Side-chain substitutions in a minibinder against a Leeuwenhoekiella STAS/SEC14 domain-containing protein

The starting design is a 67-residue minibinder that lays two helices against a mostly helical face of its target, a STAS/SEC14 domain-containing protein from Leeuwenhoekiella.

Target sequence: MGLRFFELGDKVLGFVATSKVNEQILEEVHEELEKRLKQHDKIRVYCENASGLPMSFKATMEDLLFKMKYKDRFEKIAIVSDTYSDKLRTKAECTFVRSQCHFFKCHNRTEALQWVSS

Starting binder: MPLFEALSDESKEVVLELVRILFRLIRRFRRQDGPNSPEERLARRLLRAIRREFGIEDLEEAERRRQ

Modelled complex:
């Protein structure tokens, strides 16, 4: 399993991918987010790509579609990744949602966790 | 959701850049895999969602304005 899930505080859902983020991994992330959204109007999300590999094309498209579907259901989103090929995806996700949305390098993950929890 | 014109200049550039890339990818998928491949259909779903989200009535014209 290349995905770890954790909860932090009240409404923060965290995901750490340790293998390439493909459509299968993203589907697991989206299922967990949707379960949380049944319980809360807005959630905070921490997404870390610890694999060192960019997301697949299909996963990228599905993630953007998911974020647009739930654009008003996020309070804060922290994206943690070292891959520069995720640059357009990150910019688009921060443009397509109405929440605060910040990008962090993996060496700054503690800062990302503090920010999304604050 | 705000209309495209209400976006900041930076956000407008992101949206247009994505649209341009998606049209280019659609042409590539059609050339490589024939019309209506799963990848083409997914790219067109995203283009449709962008149109609805930002009120862009003609994505091809928006892409042309960028050129």
């Amino acid at each position: 399993m290349g995905l770890r899930f954790f909860e932090l505080g009240d409404k923060v859902l965290g995901f750490v991918a340790t293998s390439k983020v493909n459509e299968q991994i993203l589907e697991e992330v989206h299922e967990e987010l949707e379960k949380r959204l049944k319980q809360h109007d807005k959630i905070r999300v921490y997404c870390e790509n610890a694999s060192g590999l960019p997301m697949s094309f299909k996963a990228t498209m599905e993630d953007l579609l998911f974020k647009m579907k739930y654009k008003d259901r996020f309070e804060k989103i922290a994206i943690v990744s070292d891959t520069y090929s995720d640059k357009l995806r990150t910019k688009a996700e921060c443009t397509f949602v109405r929440s605060q949305c910040h990008f962090f390098k993996c060496h700054n993950r503690t800062e990302a966790l503090q920010w999304v929890s604050s | 959701m705000p209309l495209f014109e209400a976006l900041s200049d930076e956000s407008k550039e992101v949206v247009l850049e994505l649209v341009r890339i998606l049209f280019r990818l659609i042409r590539r998928f059609r050339r490589q895999d024939g019309p209506n491949s799963p990848e083409e259909r997914l790219a067109r779903r995203l283009l449709r969602a962008i149109r609805r989200e930002f009120g862009i009535e003609d994505l091809e014209e928006a892409e042309r304005r960028r050129q």

From the binder's first helix, Val14, Leu18, Leu22 and Phe29 meet target Ala92, Phe96, Met61 and Phe57, respectively. From its second, Leu42, Leu46, Ala49, Ile50 and Phe54 cover a greasy stretch that includes target Met61, Leu64, Leu65, Met68 and Phe96. Binder Arg45 and Glu53 form salt bridges with target Glu62 and Lys71. Structures and binding changes alike come from computed predictions of each variant's interface, not from measurement. All substitutions are on the binder.

1. The binder with Leu18Ile should bind about as avidly as the starting design. Isoleucine keeps the contact with target Phe96 and adds Ala92, while binder Val14 lets go of that alanine and binder Leu42 reaches target Glu62. It looks like an even trade between similar side chains, and Leu18 stays.

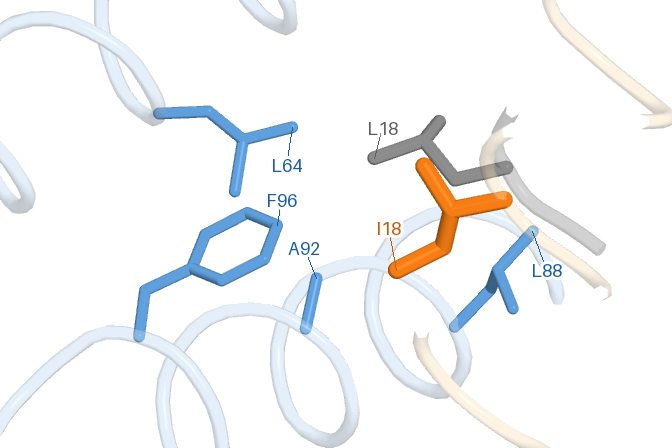
Leu18Ile beside target Leu64, Leu88, Ala92 and Phe96, with the old side chain in gray, the new one in orange and target residues in blue. In every panel, a dashed line is a polar contact in that particular model; a bond that most other predictions lack is treated as absent in the text.

2. With Leu22Gln, predicted affinity falls relative to the starting design. Leucine rests against target Met61, and the mutant cannot be placed on the target reliably. A polar amide is probably a poor partner for methionine, so the leucine is kept.

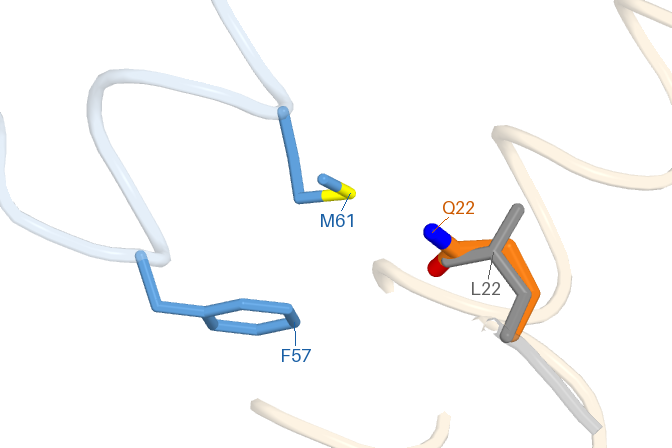
Leu22Gln, overlaid on the earlier design's pose, near target Phe57 and Met61.

3. Glu53Lys is predicted to be detrimental to binding and is dropped. Glutamate lies against target Met68 and pairs with target Lys71. The mutant's position is uncertain, but reversing the charge would plausibly turn that attraction into repulsion.

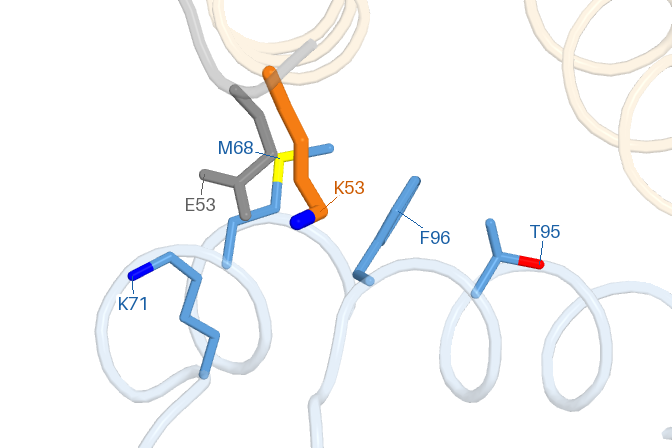
Glu53Lys with target Met68, Lys71, Thr95 and Phe96.

4. The Leu42His mutant is expected to bind less avidly than the starting design. Leucine sits against target Lys58 and Met61, whereas histidine yields no dependable arrangement. A flat, polar ring may fit badly against those flexible side chains, and Leu42 remains.

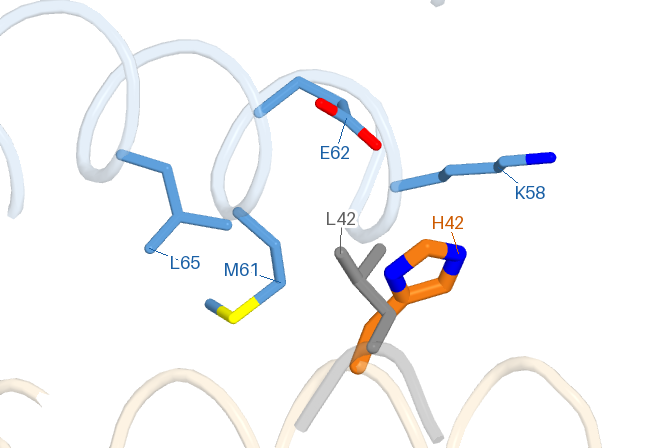
Leu42His among target Lys58, Met61, Glu62 and Leu65.

5. Ser11Lys raises predicted affinity and is carried forward in the best design so far. Serine only grazes target Thr95, and lysine has no lasting partner in this model. Elsewhere, binder Glu39 gains a salt bridge to target Lys58, and binder Leu42 meets target Glu62. The benefit may be indirect, since the contacts at position 11 do not explain it.

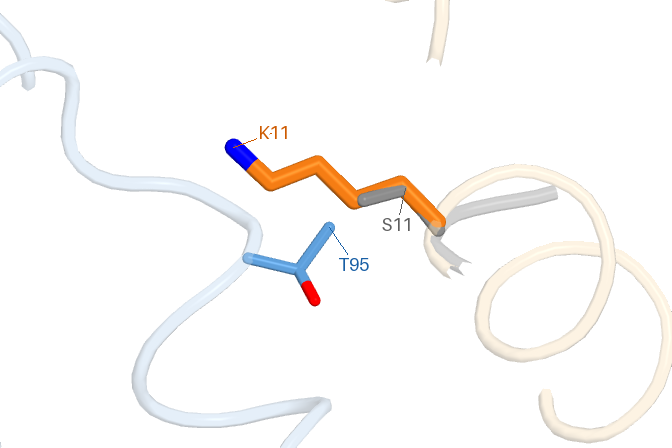
Ser11Lys near target Thr95.

6. Leu46Tyr is strongly detrimental to modelled binding and is discarded. Leucine nestles among target Met61, Leu64 and Leu65, at the heart of the hydrophobic patch. No trustworthy complex emerges with tyrosine, whose ring and hydroxyl probably need more room than this site offers.

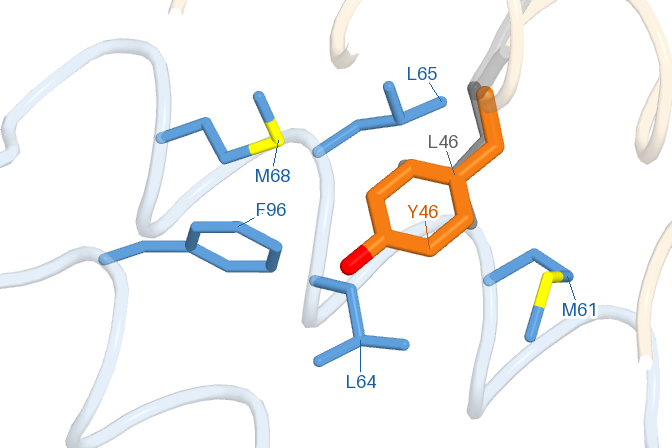
Leu46Tyr with target Met61, Leu64, Leu65, Met68 and Phe96.

7. Leu22Gln, now on the Lys11 background, is expected to bind less avidly than the best design so far. Here leucine only brushes target Met61, and glutamine skims both that residue and target Phe57. Binder Leu18 picks up target Leu88, but binder Glu53 loses its contact with target Met68 and a salt bridge to target Arg98. Two setbacks suggest that even this light contact prefers a nonpolar residue, and Leu22 stays.

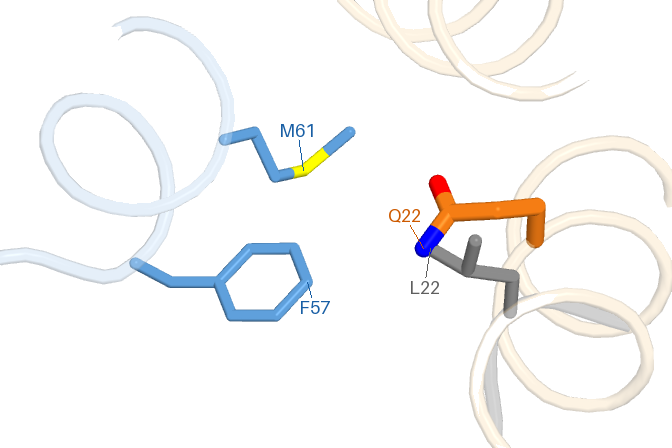
Leu22Gln beside target Phe57 and Met61.

8. With Glu39Tyr, computed affinity drops sharply, so Glu39 is retained. Glutamate lies along target Phe57 and Lys58 and pairs with the lysine's charge. The mutant has no reliable placement, perhaps because it removes that pairing while adding bulk.

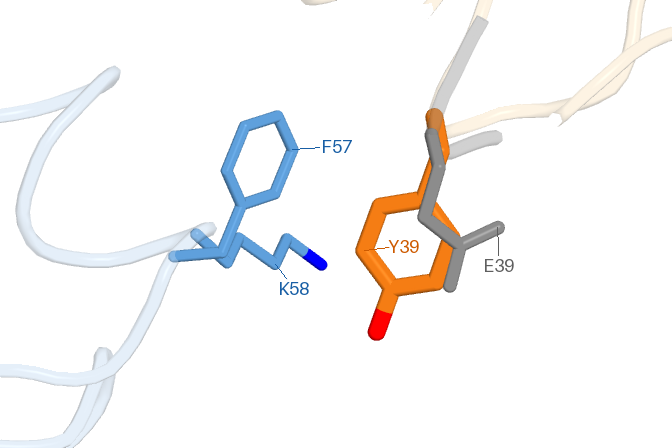
Glu39Tyr next to target Phe57 and Lys58.

9. Val14Gln is predicted to be very harmful to binding and is set aside. Valine fits against target Lys91 and Ala92, while the glutamine mutant finds no convincing fit. The close approach to alanine likely suits a compact nonpolar group better than a long polar one.

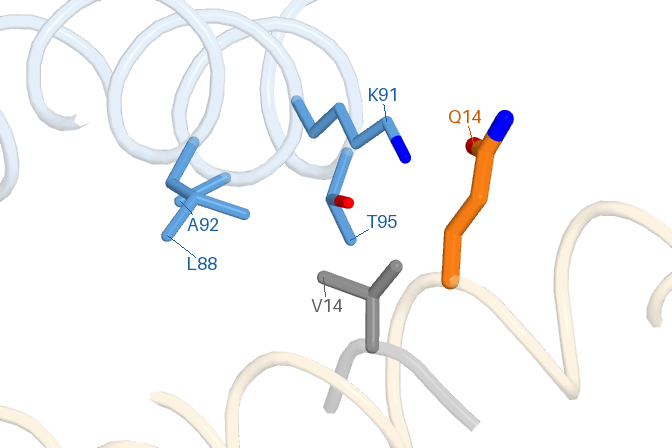
Val14Gln with target Leu88, Lys91, Ala92 and Thr95.

10. The binder with Leu42Phe is expected to bind far less avidly than the best design so far. Leucine now touches target Lys58, Met61 and Glu62, and with phenylalanine the complex is poorly defined. Histidine also fares badly here, so ring shape or bulk may matter more than polarity. Leucine is kept.

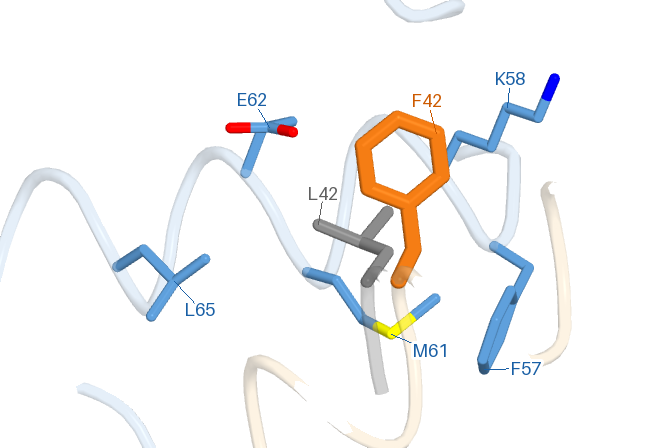
Leu42Phe among target Phe57, Lys58, Met61, Glu62 and Leu65.

11. Glu39Gln lowers predicted affinity and is not adopted. Glutamine still leans on target Phe57 but loses target Lys58, salt bridge included. Because the two side chains are nearly the same size, this comparison points to the negative charge as useful on this background.

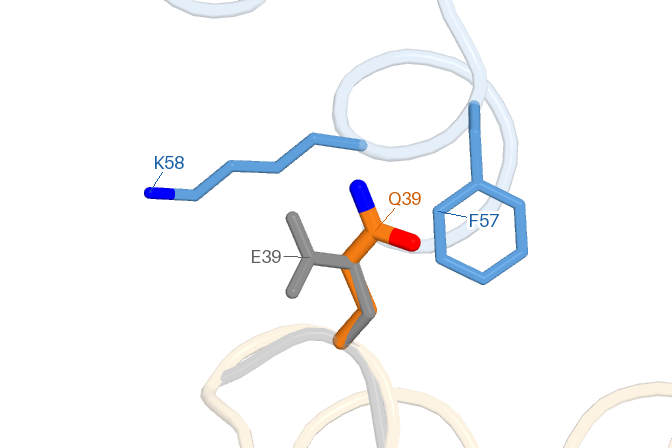
Glu39Gln beside target Phe57 and Lys58.

12. Glu53Pro is severely detrimental to computed binding and is rejected. Glutamate contacts target Met68 and forms salt bridges with target Lys71 and Arg98. The mutant cannot be positioned with confidence. Proline has neither the charge nor a backbone NH, so it probably disturbs the second helix as well.

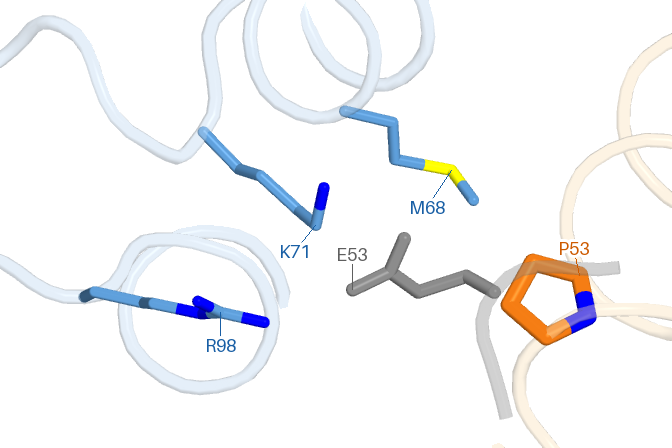
Glu53Pro with target Met68, Lys71 and Arg98.

13. The Glu53Tyr mutant is predicted to bind less avidly than the best design so far. Tyrosine stays against target Met68 and Lys71, reaches target Phe96 and hydrogen bonds to its backbone, but both salt bridges go. The new contacts apparently fail to offset the lost charge or added bulk, and the substitution is dropped.

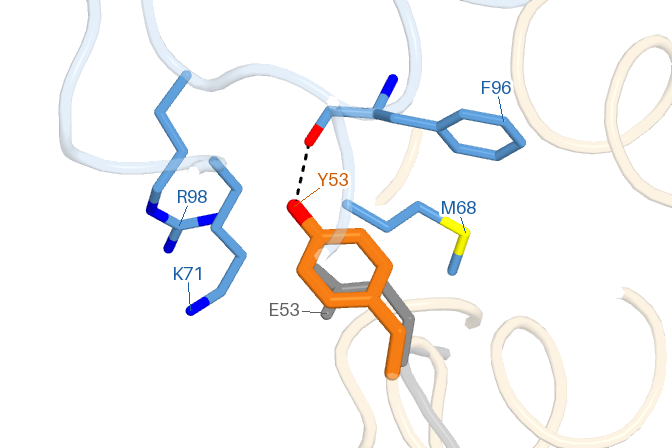
Glu53Tyr with target Met68, Lys71, Phe96 and Arg98.

14. With Arg45Leu, modelled affinity falls steeply, so Arg45 stays. Arginine lies against target Leu65, and the leucine mutant has no well-defined binding position. That nonpolar contact alone does not explain the loss. Arginine's reach and charge may matter, given its pairing with target Glu62 in the starting design.

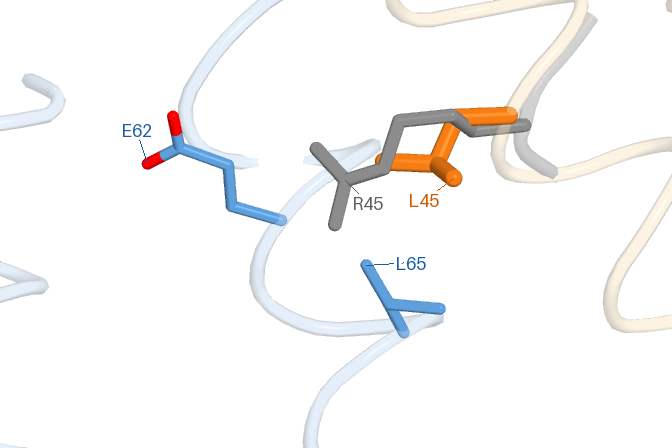
Arg45Leu near target Glu62 and Leu65.

15. Leu46Val is predicted to be beneficial and joins Ser11Lys in the best design so far. Valine keeps target Met61 and Leu65 but gives up Leu64. The salt bridge from binder Glu39 to target Lys58 also goes, as do the contacts of binder Leu42 and Arg45 with target Glu62 and Leu65. These losses do not explain a gain. Taken with the tyrosine result, the outcome suggests a tight site where a smaller side chain settles more easily.

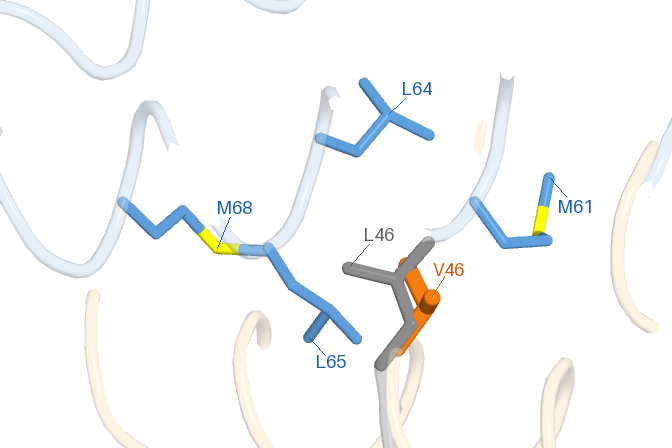
Leu46Val among target Met61, Leu64, Leu65 and Met68.

16. The binder with Ala43His is expected to bind much less avidly than the best design so far. Alanine makes only glancing contact with target Phe57 and Met61, and histidine leaves the complex uncertain. A lightly touching residue need not have spare room, and a ring here may push the surfaces apart. Ala43 remains.

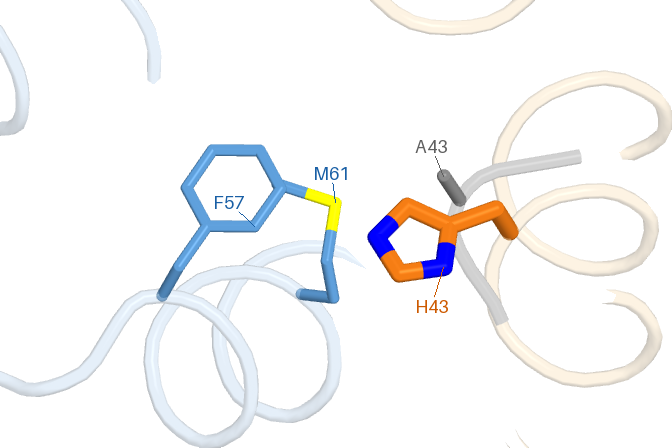
Ala43His beside target Phe57 and Met61.

17. Phe29Tyr decreases computed affinity and is not kept. Either ring meets target Phe57. Binder Arg45 regains target Leu65, but binder Leu22, Glu39 and Phe54 lose target Met61, Phe57 and Thr95, respectively. The extra hydroxyl may shift how the whole binder sits.

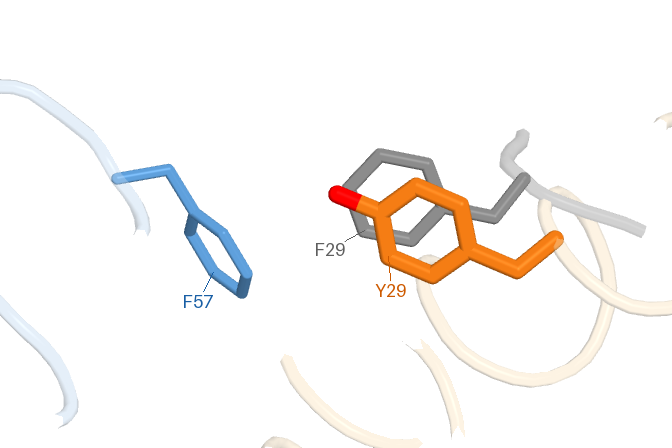
Phe29Tyr next to target Phe57.

18. Glu53Gln is beneficial for predicted binding and is carried forward with Ser11Lys/Leu46Val. On this background, glutamate engages only target Lys71. Glutamine keeps that contact without the salt bridge, touches target Phe96 and hydrogen bonds to its backbone, while binder Pro2 leaves target Arg98. Unlike a carboxylate, an amide can donate a hydrogen bond, which may help. Tyrosine also bonds to that backbone yet loses ground, so glutamine's smaller size or the changed background probably matters too.

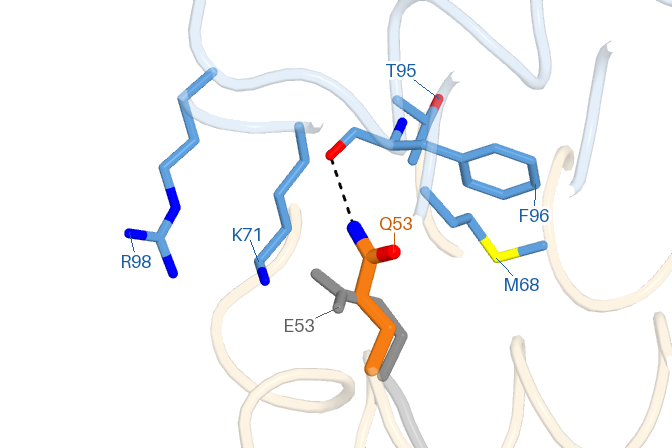
Glu53Gln with target Met68, Lys71, Thr95, Phe96 and Arg98.

19. The Asp9Arg mutant is expected to bind about as avidly as the best design so far. Neither side chain makes a persistent contact with the target, which probably explains why a charge reversal is tolerated. Asp9 stays.

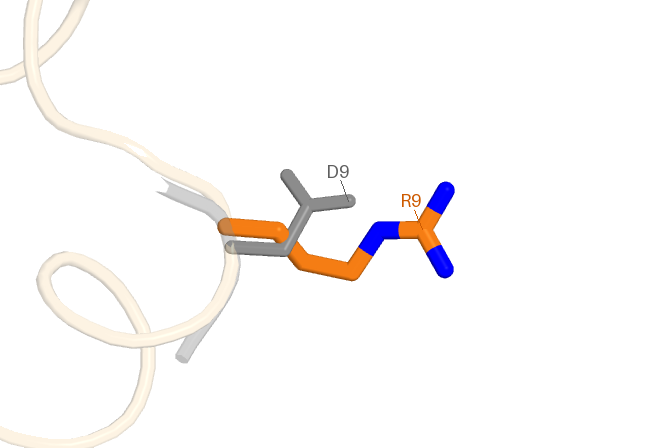
Asp9Arg, with no target residue close enough to draw.

The best design overall is Ser11Lys/Leu46Val/Glu53Gln. It is predicted to bind far better than the starting design, and its interface is modelled with confidence.

Final binder: MPLFEALSDEKKEVVLELVRILFRLIRRFRRQDGPNSPEERLARRVLRAIRRQFGIEDLEEAERRRQ

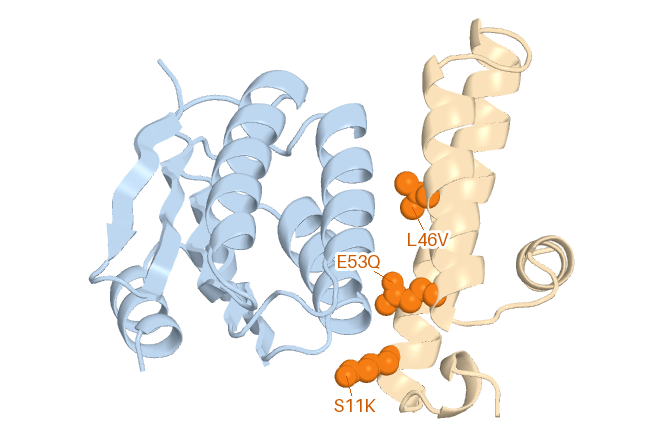
The final complex, with the target in pale blue, the binder in pale orange and side chains that differ from the start as orange spheres.

For this target, the predictions favor a closely fitted nonpolar face. On the binder's first helix, Val14 covers target Lys91 and Ala92, Leu18 meets target Phe96, Leu22 meets target Met61, and Leu25 and Phe29 share target Phe57. On the second, Leu42 and Val46 cover the patch around target Met61, while Ala49, Ile50 and Phe54 extend across target Met68, Thr95 and Phe96. Among the residues tried, the binder does best with valine at 14 and 46, leucine at 22 and 42, alanine at 43 and phenylalanine at 29. Either leucine or isoleucine serves at 18.

Around that face, the predictions favor binder Glu39 near target Lys58, although their salt bridge is absent from the final model, and binder Arg45 paired with target Glu62. They also favor binder Gln53 bonding to the backbone of target Phe96, and binder Lys11, which ends up against target Thr95. The binder changes they argue against are rings at 39, 42, 43 and 46, added polarity at 14, 22 and 29, loss of charge at 39 or 45, and lysine, proline or tyrosine at 53.